# A nanobody against cobalamin biosynthesis protein CbiX

The starting design is a 123-residue nanobody modelled against the bacterial cobalamin biosynthesis protein CbiX.

Target sequence: MAKLLFLGVHGSADPTNAAMPFIMANGAKQAGHEAQIVLANEAVDLLTGPVAENLVPFGWPPFKEILAETLAAKIPIHV

Starting nanobody: QVQLVESGGGLVQAGGSLRLSCAASGAFRSLRIMTWFRQAPGKEREFVAAVIGNGILTTYLPSVKGRFTISRDNAKNTVYLQMSSLKPEDTAVYYCGGQRLSVSTDDDEYDYWGQGTQVTVSS

Computed backbone of the complex, before any changes:
């Protein structure tokens, strides 16, 4: 088991890269690792209601669904 | 500093409804997530519902989804849990929790806790 930190720096202007730290953290948790997320730069606003509700990454589920999985897995998100 | 005080618990028959309130004092708007947890006798504390940010984004324990609604009233510095279609298995002490620097449903990550309010659902 590893302890992994995922850094998010992209905001709503780049929806796919904004979602990627959450996608990877979810995958790491499913693989049996500990995962945490840190948001910096433009990513600090991803957890505001309008942004989180409306962000749709290209080729992935809506961000709110990816975020729901992150929360269900008890992965902490530090802002 | 934030202080959380729960209210609205009580005894209710199965199928009934209750609304729990969590009144906050201090820096309520600095909380990034507010959450209801519950602990039944002999069980671990479990996540029930959370409201994130300014009150739009919500998430729920699957067994309560569609029956419980969490909401946040920023003007009243209060978070609510509207419970309907209550079942005996919903019997627990309900706790309100808050985090300022992070967002998580893991109860180990919470900075602020209320004292709890008892909900008892009779068959």
């Amino acid at each position: 088991m590893a302890k992994l930190l995922f850094l998010g720096v992209h905001g709503s202007a780049d929806p796919t890269n904004a979602a990627m730290p959450f996608i990877m953290a979810n995958g790491a948790k499913q693989a049996g690792h500990e995962a945490q997320i840190v948001l910096a730069n433009e990513a600090v606003d991803l957890l505001t209601g309008p942004v989180a509700e409306n962000l749709v990454p290209f080729g992935w589920p809506p961000f709110k669904e990816i975020l729901a999985e992150t929360l269900a897995a008890k992965i902490p998100i530090h802002v | 500093q934030v202080q959380l005080v729960e209210s609205g618990g009580g005894l209710v028959q199965a199928g009934g409804s209750l609304r729990l309130s969590c009144a906050a004092s201090g820096a309520f708007r600095s909380l990034r997530i507010m959450t209801w947890f519950r602990q039944a006798p002999g069980k671990e504390r479990e996540f029930v519902a959370a409201v994130i940010g300014n009150g739009i984004l919500t998430t729920y324990l699957p067994s309560v989804k569609g029956r419980f609604t969490i909401s946040r009233d920023n003007a009243k510095n209060t978070v609510y849990l509207q419970m309907s279609s209550l079942k005996p298995e919903d019997t627990a002490v309900y706790y309100c929790g808050g985090q300022r620097l992070s967002v998580s449903t893991d109860d180990d990550e919470y900075d602020y806790w209320g004292q709890g309010t008892q909900v008892t659902v009779s068959s």

Every structure and outcome here comes from computational prediction, not measurement. Numbering runs sequentially along each chain, without an antibody scheme.

The nanobody sits mainly on its third binding loop, CDR3. Its Leu101 and Val103 form backbone hydrogen bonds with the backbone of target Val79 and Ile77, respectively, and Val103 nestles against target Leu47 and Ile77. Binder Ser102, Ser104, Thr105, Asp106 and Glu109 cover target Leu71, Lys74, Pro76 and His78. From CDR1, Arg32 meets target Val79, while Ile56 in CDR2 rests on target Gly49 and Pro50.

## Arg32 to Lys and Leu57 to Ile

What do Arg32 to Lys and Leu57 to Ile do to target engagement?

Predicted engagement hardly changes, so the starting design stays. Lys32 keeps the positive charge and the contact with target Val79. Leu57 only grazes the target, whereas Ile57 lies against its Leu47, Thr48, Gly49 and Ala52. However, binder Leu101 loses its backbone hydrogen bond, which may offset the added packing.

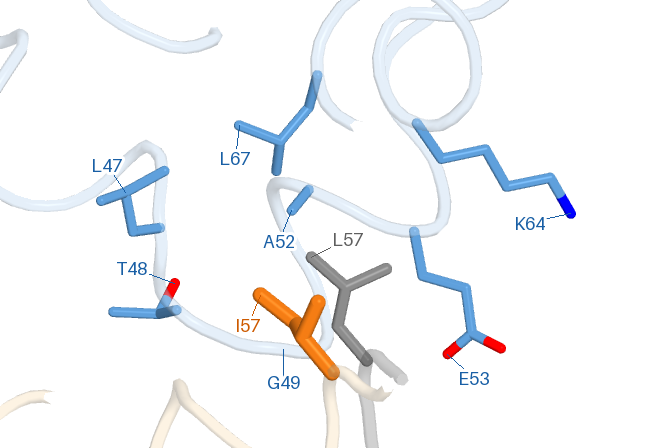
Leu57 to Ile near target Leu47, Thr48, Gly49 and Ala52, with the old side chain gray, the new one orange and target residues blue. Each close-up shows one of several predicted models, with close polar atoms joined by dashes; the text counts only contacts that most of the models share.

## Asn54 to His and Thr105 to Gln

Could you say whether Asn54 to His with Thr105 to Gln favors binding?

No, the pair is predicted to be unfavorable and is dropped. Asn54 skims target Gly49 and Pro50, while Thr105 touches target Leu71 and hydrogen-bonds to its backbone. The longer glutamine may overshoot that bond, but the variant has no reliable modelled position to confirm this.

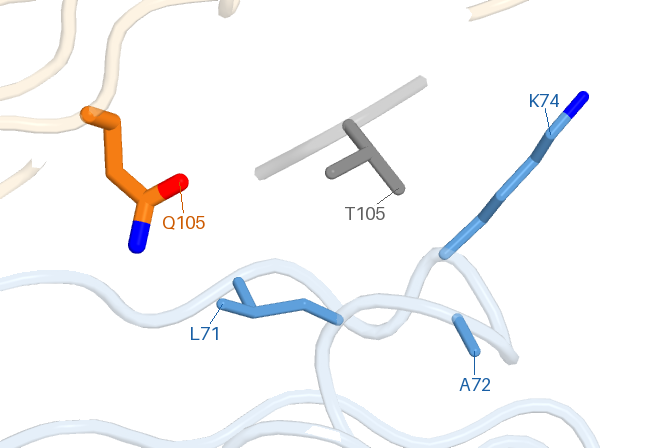
Thr105 to Gln, overlaid on the earlier pose, near target Leu71, Ala72 and Lys74.

## Arg32 to Ser and Ile52 to Val

Before I order Arg32 to Ser with Ile52 to Val, do they hurt binding?

Yes, predicted binding suffers, and neither is kept. Arg32 contacts target Val79, and Ile52 just reaches target Leu47 and Leu71. Both mutations shorten the side chain and might remove those contacts, though the new arrangement is uncertain.

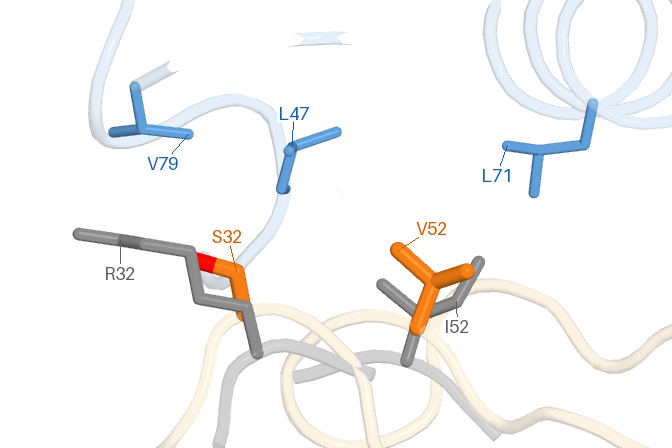
Ile52 to Val and Arg32 to Ser, with target Leu47, Leu71 and Val79.

## Ile52 to Trp and Thr105 to Tyr

What should I expect from Ile52 to Trp with Thr105 to Tyr?

Expect weaker engagement, so the starting design remains. Both original residues lie near target Leu71. Large rings may crowd that spot, and tyrosine is unlikely to place its hydroxyl where threonine does. The variant cannot be placed with confidence.

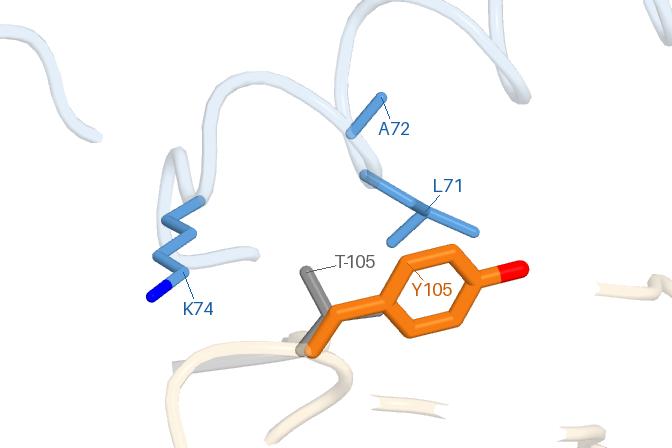
Thr105 to Tyr beside target Leu71, Ala72 and Lys74.

## Ser102 to Glu and Ser104 to Asp

May I ask whether Ser102 to Glu with Ser104 to Asp is favorable?

No, the prediction is unfavorable, and both are set aside. The serines rest on target His78 and Pro76, respectively. The new contacts are unresolved, but acidic groups are costly to strip of water and may suit this close-fitting stretch poorly.

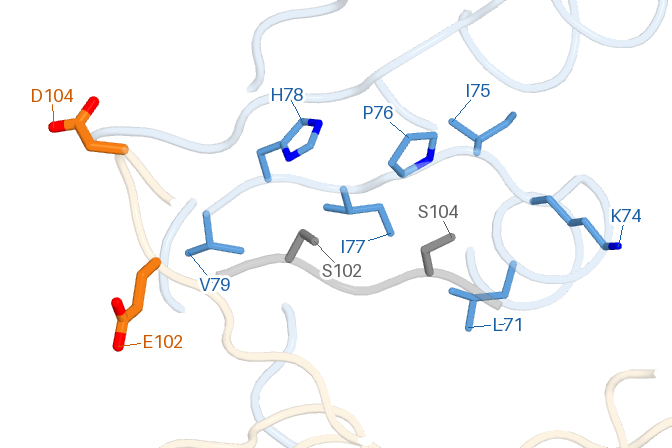
Ser102 to Glu and Ser104 to Asp, overlaid on the earlier pose, near target Pro76 and His78.

## Asn54 to Tyr and Ser104 to Tyr

Before Asn54 to Tyr and Ser104 to Tyr go on the order sheet, is there a cost?

Yes, modelled binding weakens, and neither goes forward. Asn54 is peripheral, whereas Ser104 sits directly on target Pro76. A ring may be too large there, but with two mutations and no dependable pose, the cause stays open.

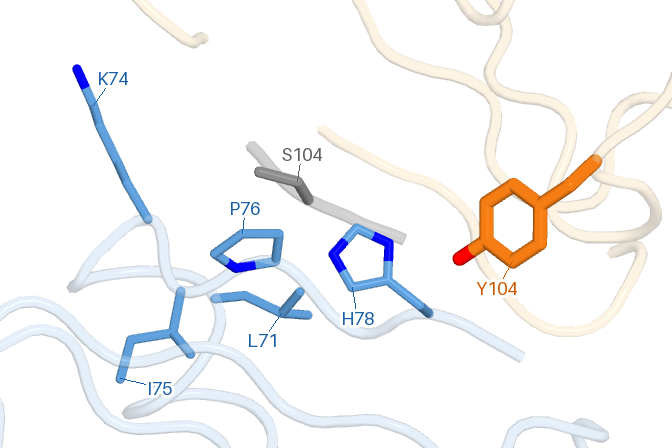
Ser104 to Tyr, overlaid on the earlier pose, near target Lys74, Ile75 and Pro76.

## Leu101 to Glu and Asp106 to Glu

How does engagement respond to Leu101 to Glu with Asp106 to Glu?

It is predicted to weaken, so the pair is dropped. Leu101 bonds to target Val79 through its backbone, which glutamate could also do, and Glu106 retains the charge that Asp106 holds beside target Lys74. The old contacts do not explain the loss, and the new ones are uncertain.

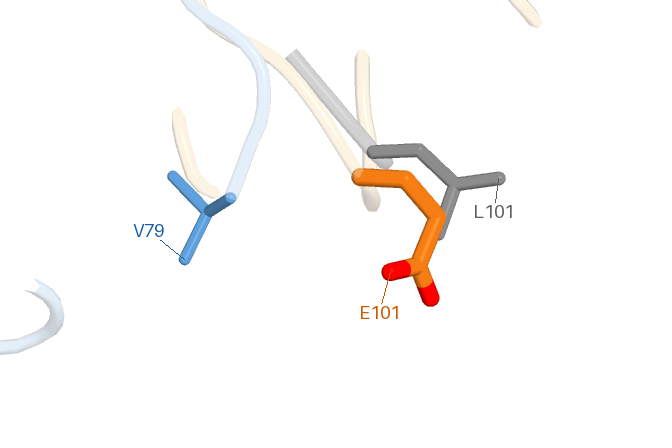
Leu101 to Glu beside target Val79.

## Ser102 to Ala and Ser104 to Glu

Could you tell me whether Ser102 to Ala with Ser104 to Glu helps?

No, predicted binding is far worse, and both are discarded. Alanine removes a hydroxyl beside target His78, while glutamate brings length and charge to the contact with target Pro76. Either could matter, and no trustworthy pose emerges.

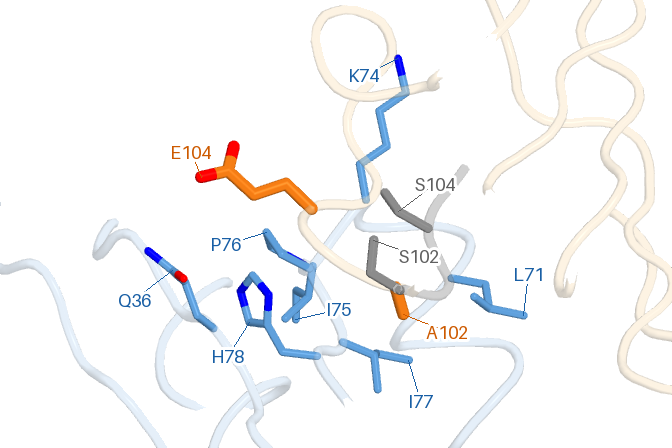
Ser102 to Ala and Ser104 to Glu near target Pro76, Ile77 and His78.

## Arg32 to Val and Ser104 to Met

If I order Arg32 to Val with Ser104 to Met, does binding suffer?

Yes, according to the prediction, so the starting design stands. The variant's placement is unclear. Valine may fall short of target Val79, which Arg32 reaches. Methionine is uncharged, so size alone might be a problem beside target Pro76.

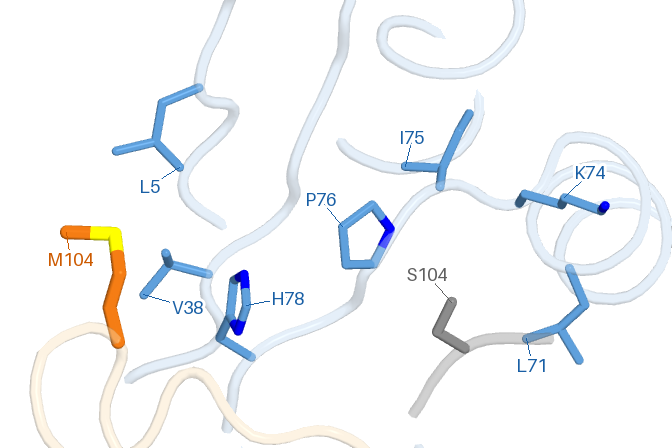
Ser104 to Met, overlaid on the earlier pose, near target Ile75, Pro76 and His78.

## Ile56 to Pro and Asp106 to Asn

What is the consequence of Ile56 to Pro with Asp106 to Asn?

Computed engagement is about the same, and neither is adopted. Pro56 keeps the contact with target Gly49 but loses Pro50. Asn106 still meets target Lys74, to which binder Thr105 gains a backbone hydrogen bond. A negative charge at binder position 106 therefore seems dispensable.

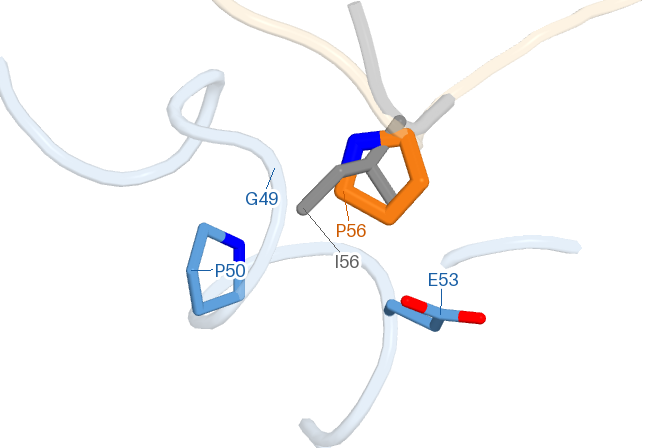
Ile56 to Pro near target Gly49, Pro50 and Glu53.

## Thr59 to Lys and Val103 to Trp

Would you say Thr59 to Lys with Val103 to Trp is favorable?

No, the design is predicted to bind far worse and is dropped. Thr59 only brushes target Leu71, but Val103 fits against target Leu47 and Ile77. Tryptophan may pry the paired backbones apart, although the pose is unresolved and the lysine could contribute.

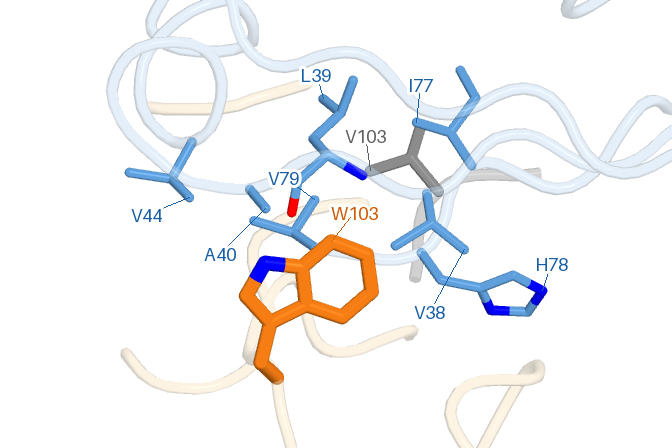
Val103 to Trp, overlaid on the earlier pose, near target Val44, Ile77 and Val79.

## Ser102 to Thr and Ser104 to Thr

Before I order Ser102 to Thr with Ser104 to Thr, do they hurt binding?

No, predicted binding improves greatly, making this the best design so far. Ser102 simply touches target His78, whereas Thr102 also hydrogen-bonds to it and reaches target Pro76. Thr104 keeps serine's contact with Pro76, and binder Leu57 settles against target Ala52.

Threonine retains the hydroxyl and adds a methyl group. Its branching also favors an extended backbone, which may steady CDR3 along the target.

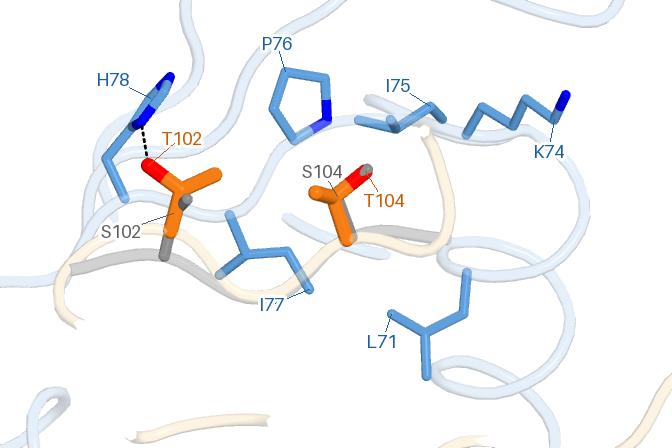
Ser102 to Thr and Ser104 to Thr near target Pro76, Ile77 and His78.

## Ile52 to Val and Thr105 to Phe

What follows from adding Ile52 to Val and Thr105 to Phe to this design?

Much weaker engagement is predicted, so neither is kept. Phenylalanine lacks the hydroxyl for bonding to the backbone of target Leu71, and valine may lose Ile52's faint contacts. With no reliable pose, both explanations remain tentative.

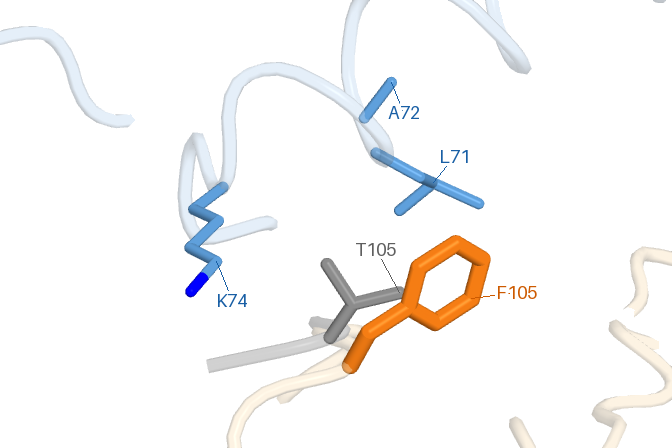
Thr105 to Phe beside target Leu71, Ala72 and Lys74.

## Leu101 to Asn and Thr104 to Ser

Could you say whether Leu101 to Asn with Thr104 to Ser is favorable?

Yes, predicted binding improves, and this becomes the best design so far. Asn101 keeps the backbone bond to target Val79, and Ser104 still meets target Pro76, so the contacts do not explain the gain. Restoring the serine does suggest that Thr102 matters more in the earlier threonine pair.

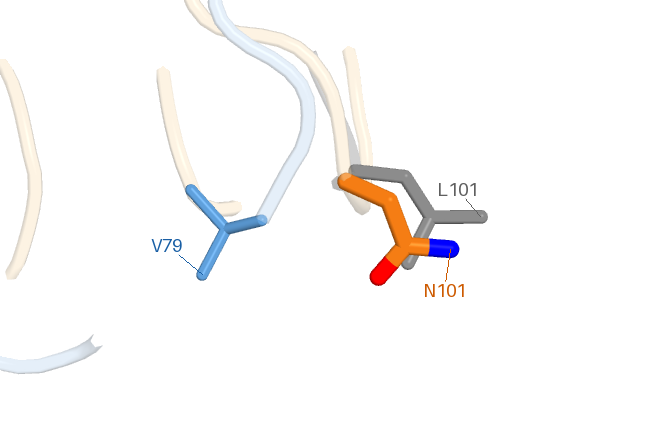
Leu101 to Asn beside target Val79.

## Asn54 to Glu and Glu109 to Tyr

Before I add Asn54 to Glu and Glu109 to Tyr to the order, do they do harm?

No, they help in the prediction, and both join the best design so far. Glu109 touches target Pro76, while Tyr109 spans Pro76 and His78, whose rings offer surfaces suited to an aromatic partner. Binder position 54 has no consistent contact before or after, so tyrosine is the likelier contributor, though it is not tested alone.

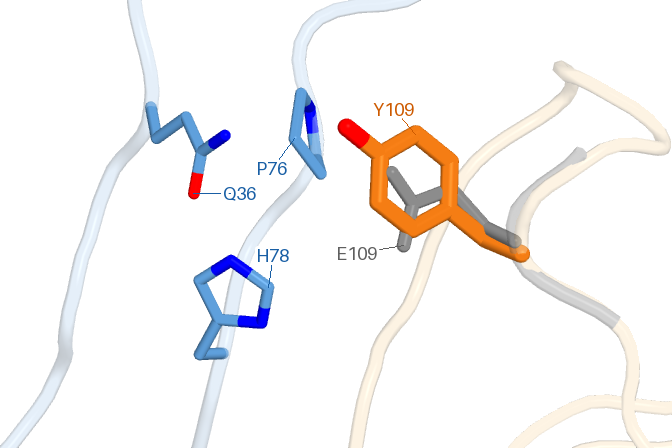
Glu109 to Tyr near target Gln36, Pro76 and His78.

## Arg32 to Trp and Val103 to Arg

What do Arg32 to Trp and Val103 to Arg do to engagement?

Predicted engagement falls sharply, and both are rejected. Arginine puts a long, charged side chain where valine meets the hydrophobic target Leu47 and Ile77. That is a plausible cause, but the placement is uncertain, and tryptophan may also fit poorly beside target Val79.

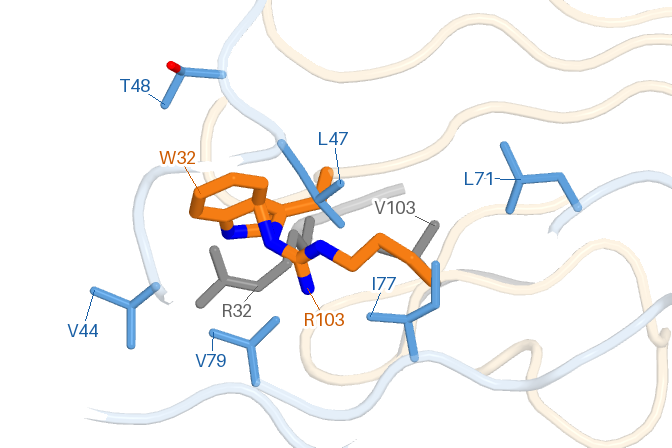
Val103 to Arg and Arg32 to Trp near target Leu47, Ile77 and Val79.

## What this target wants from a binder

The best design overall carries Asn54 to Glu, Leu101 to Asn, Ser102 to Thr and Glu109 to Tyr. Its interface is confidently modelled, and it is predicted to bind far better than the start.

Final nanobody: QVQLVESGGGLVQAGGSLRLSCAASGAFRSLRIMTWFRQAPGKEREFVAAVIGEGILTTYLPSVKGRFTISRDNAKNTVYLQMSSLKPEDTAVYYCGGQRNTVSTDDDYYDYWGQGTQVTVSS

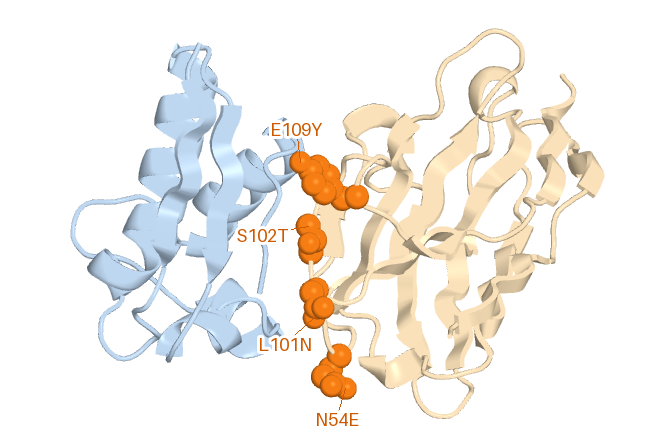
The final complex, with the target pale blue, the binder pale orange and side chains that differ from the start as orange spheres.

The predictions favor a CDR3 whose positions 101 and 103 pair with the backbone of target Val79 and Ile77, with asparagine fitting at 101 and a compact, hydrophobic valine at 103. They favor small hydroxyl-bearing residues around them: Thr102 against target Pro76 and His78, serine or threonine at 104, and Thr105 bonded to target Leu71. Binder Tyr109 adds aromatic cover over Pro76 and His78, while Arg32, Ile56, Leu57, Thr59 and Asp106 supply supporting contacts.

Designs fare worse with tryptophan or arginine at binder position 103, acidic or bulky residues at 104, or glutamine or an aromatic residue at 105. Because every mutation comes paired with another, these preferences are inferred. Together they point to a compact center for CDR3, with extra bulk reserved for its edge.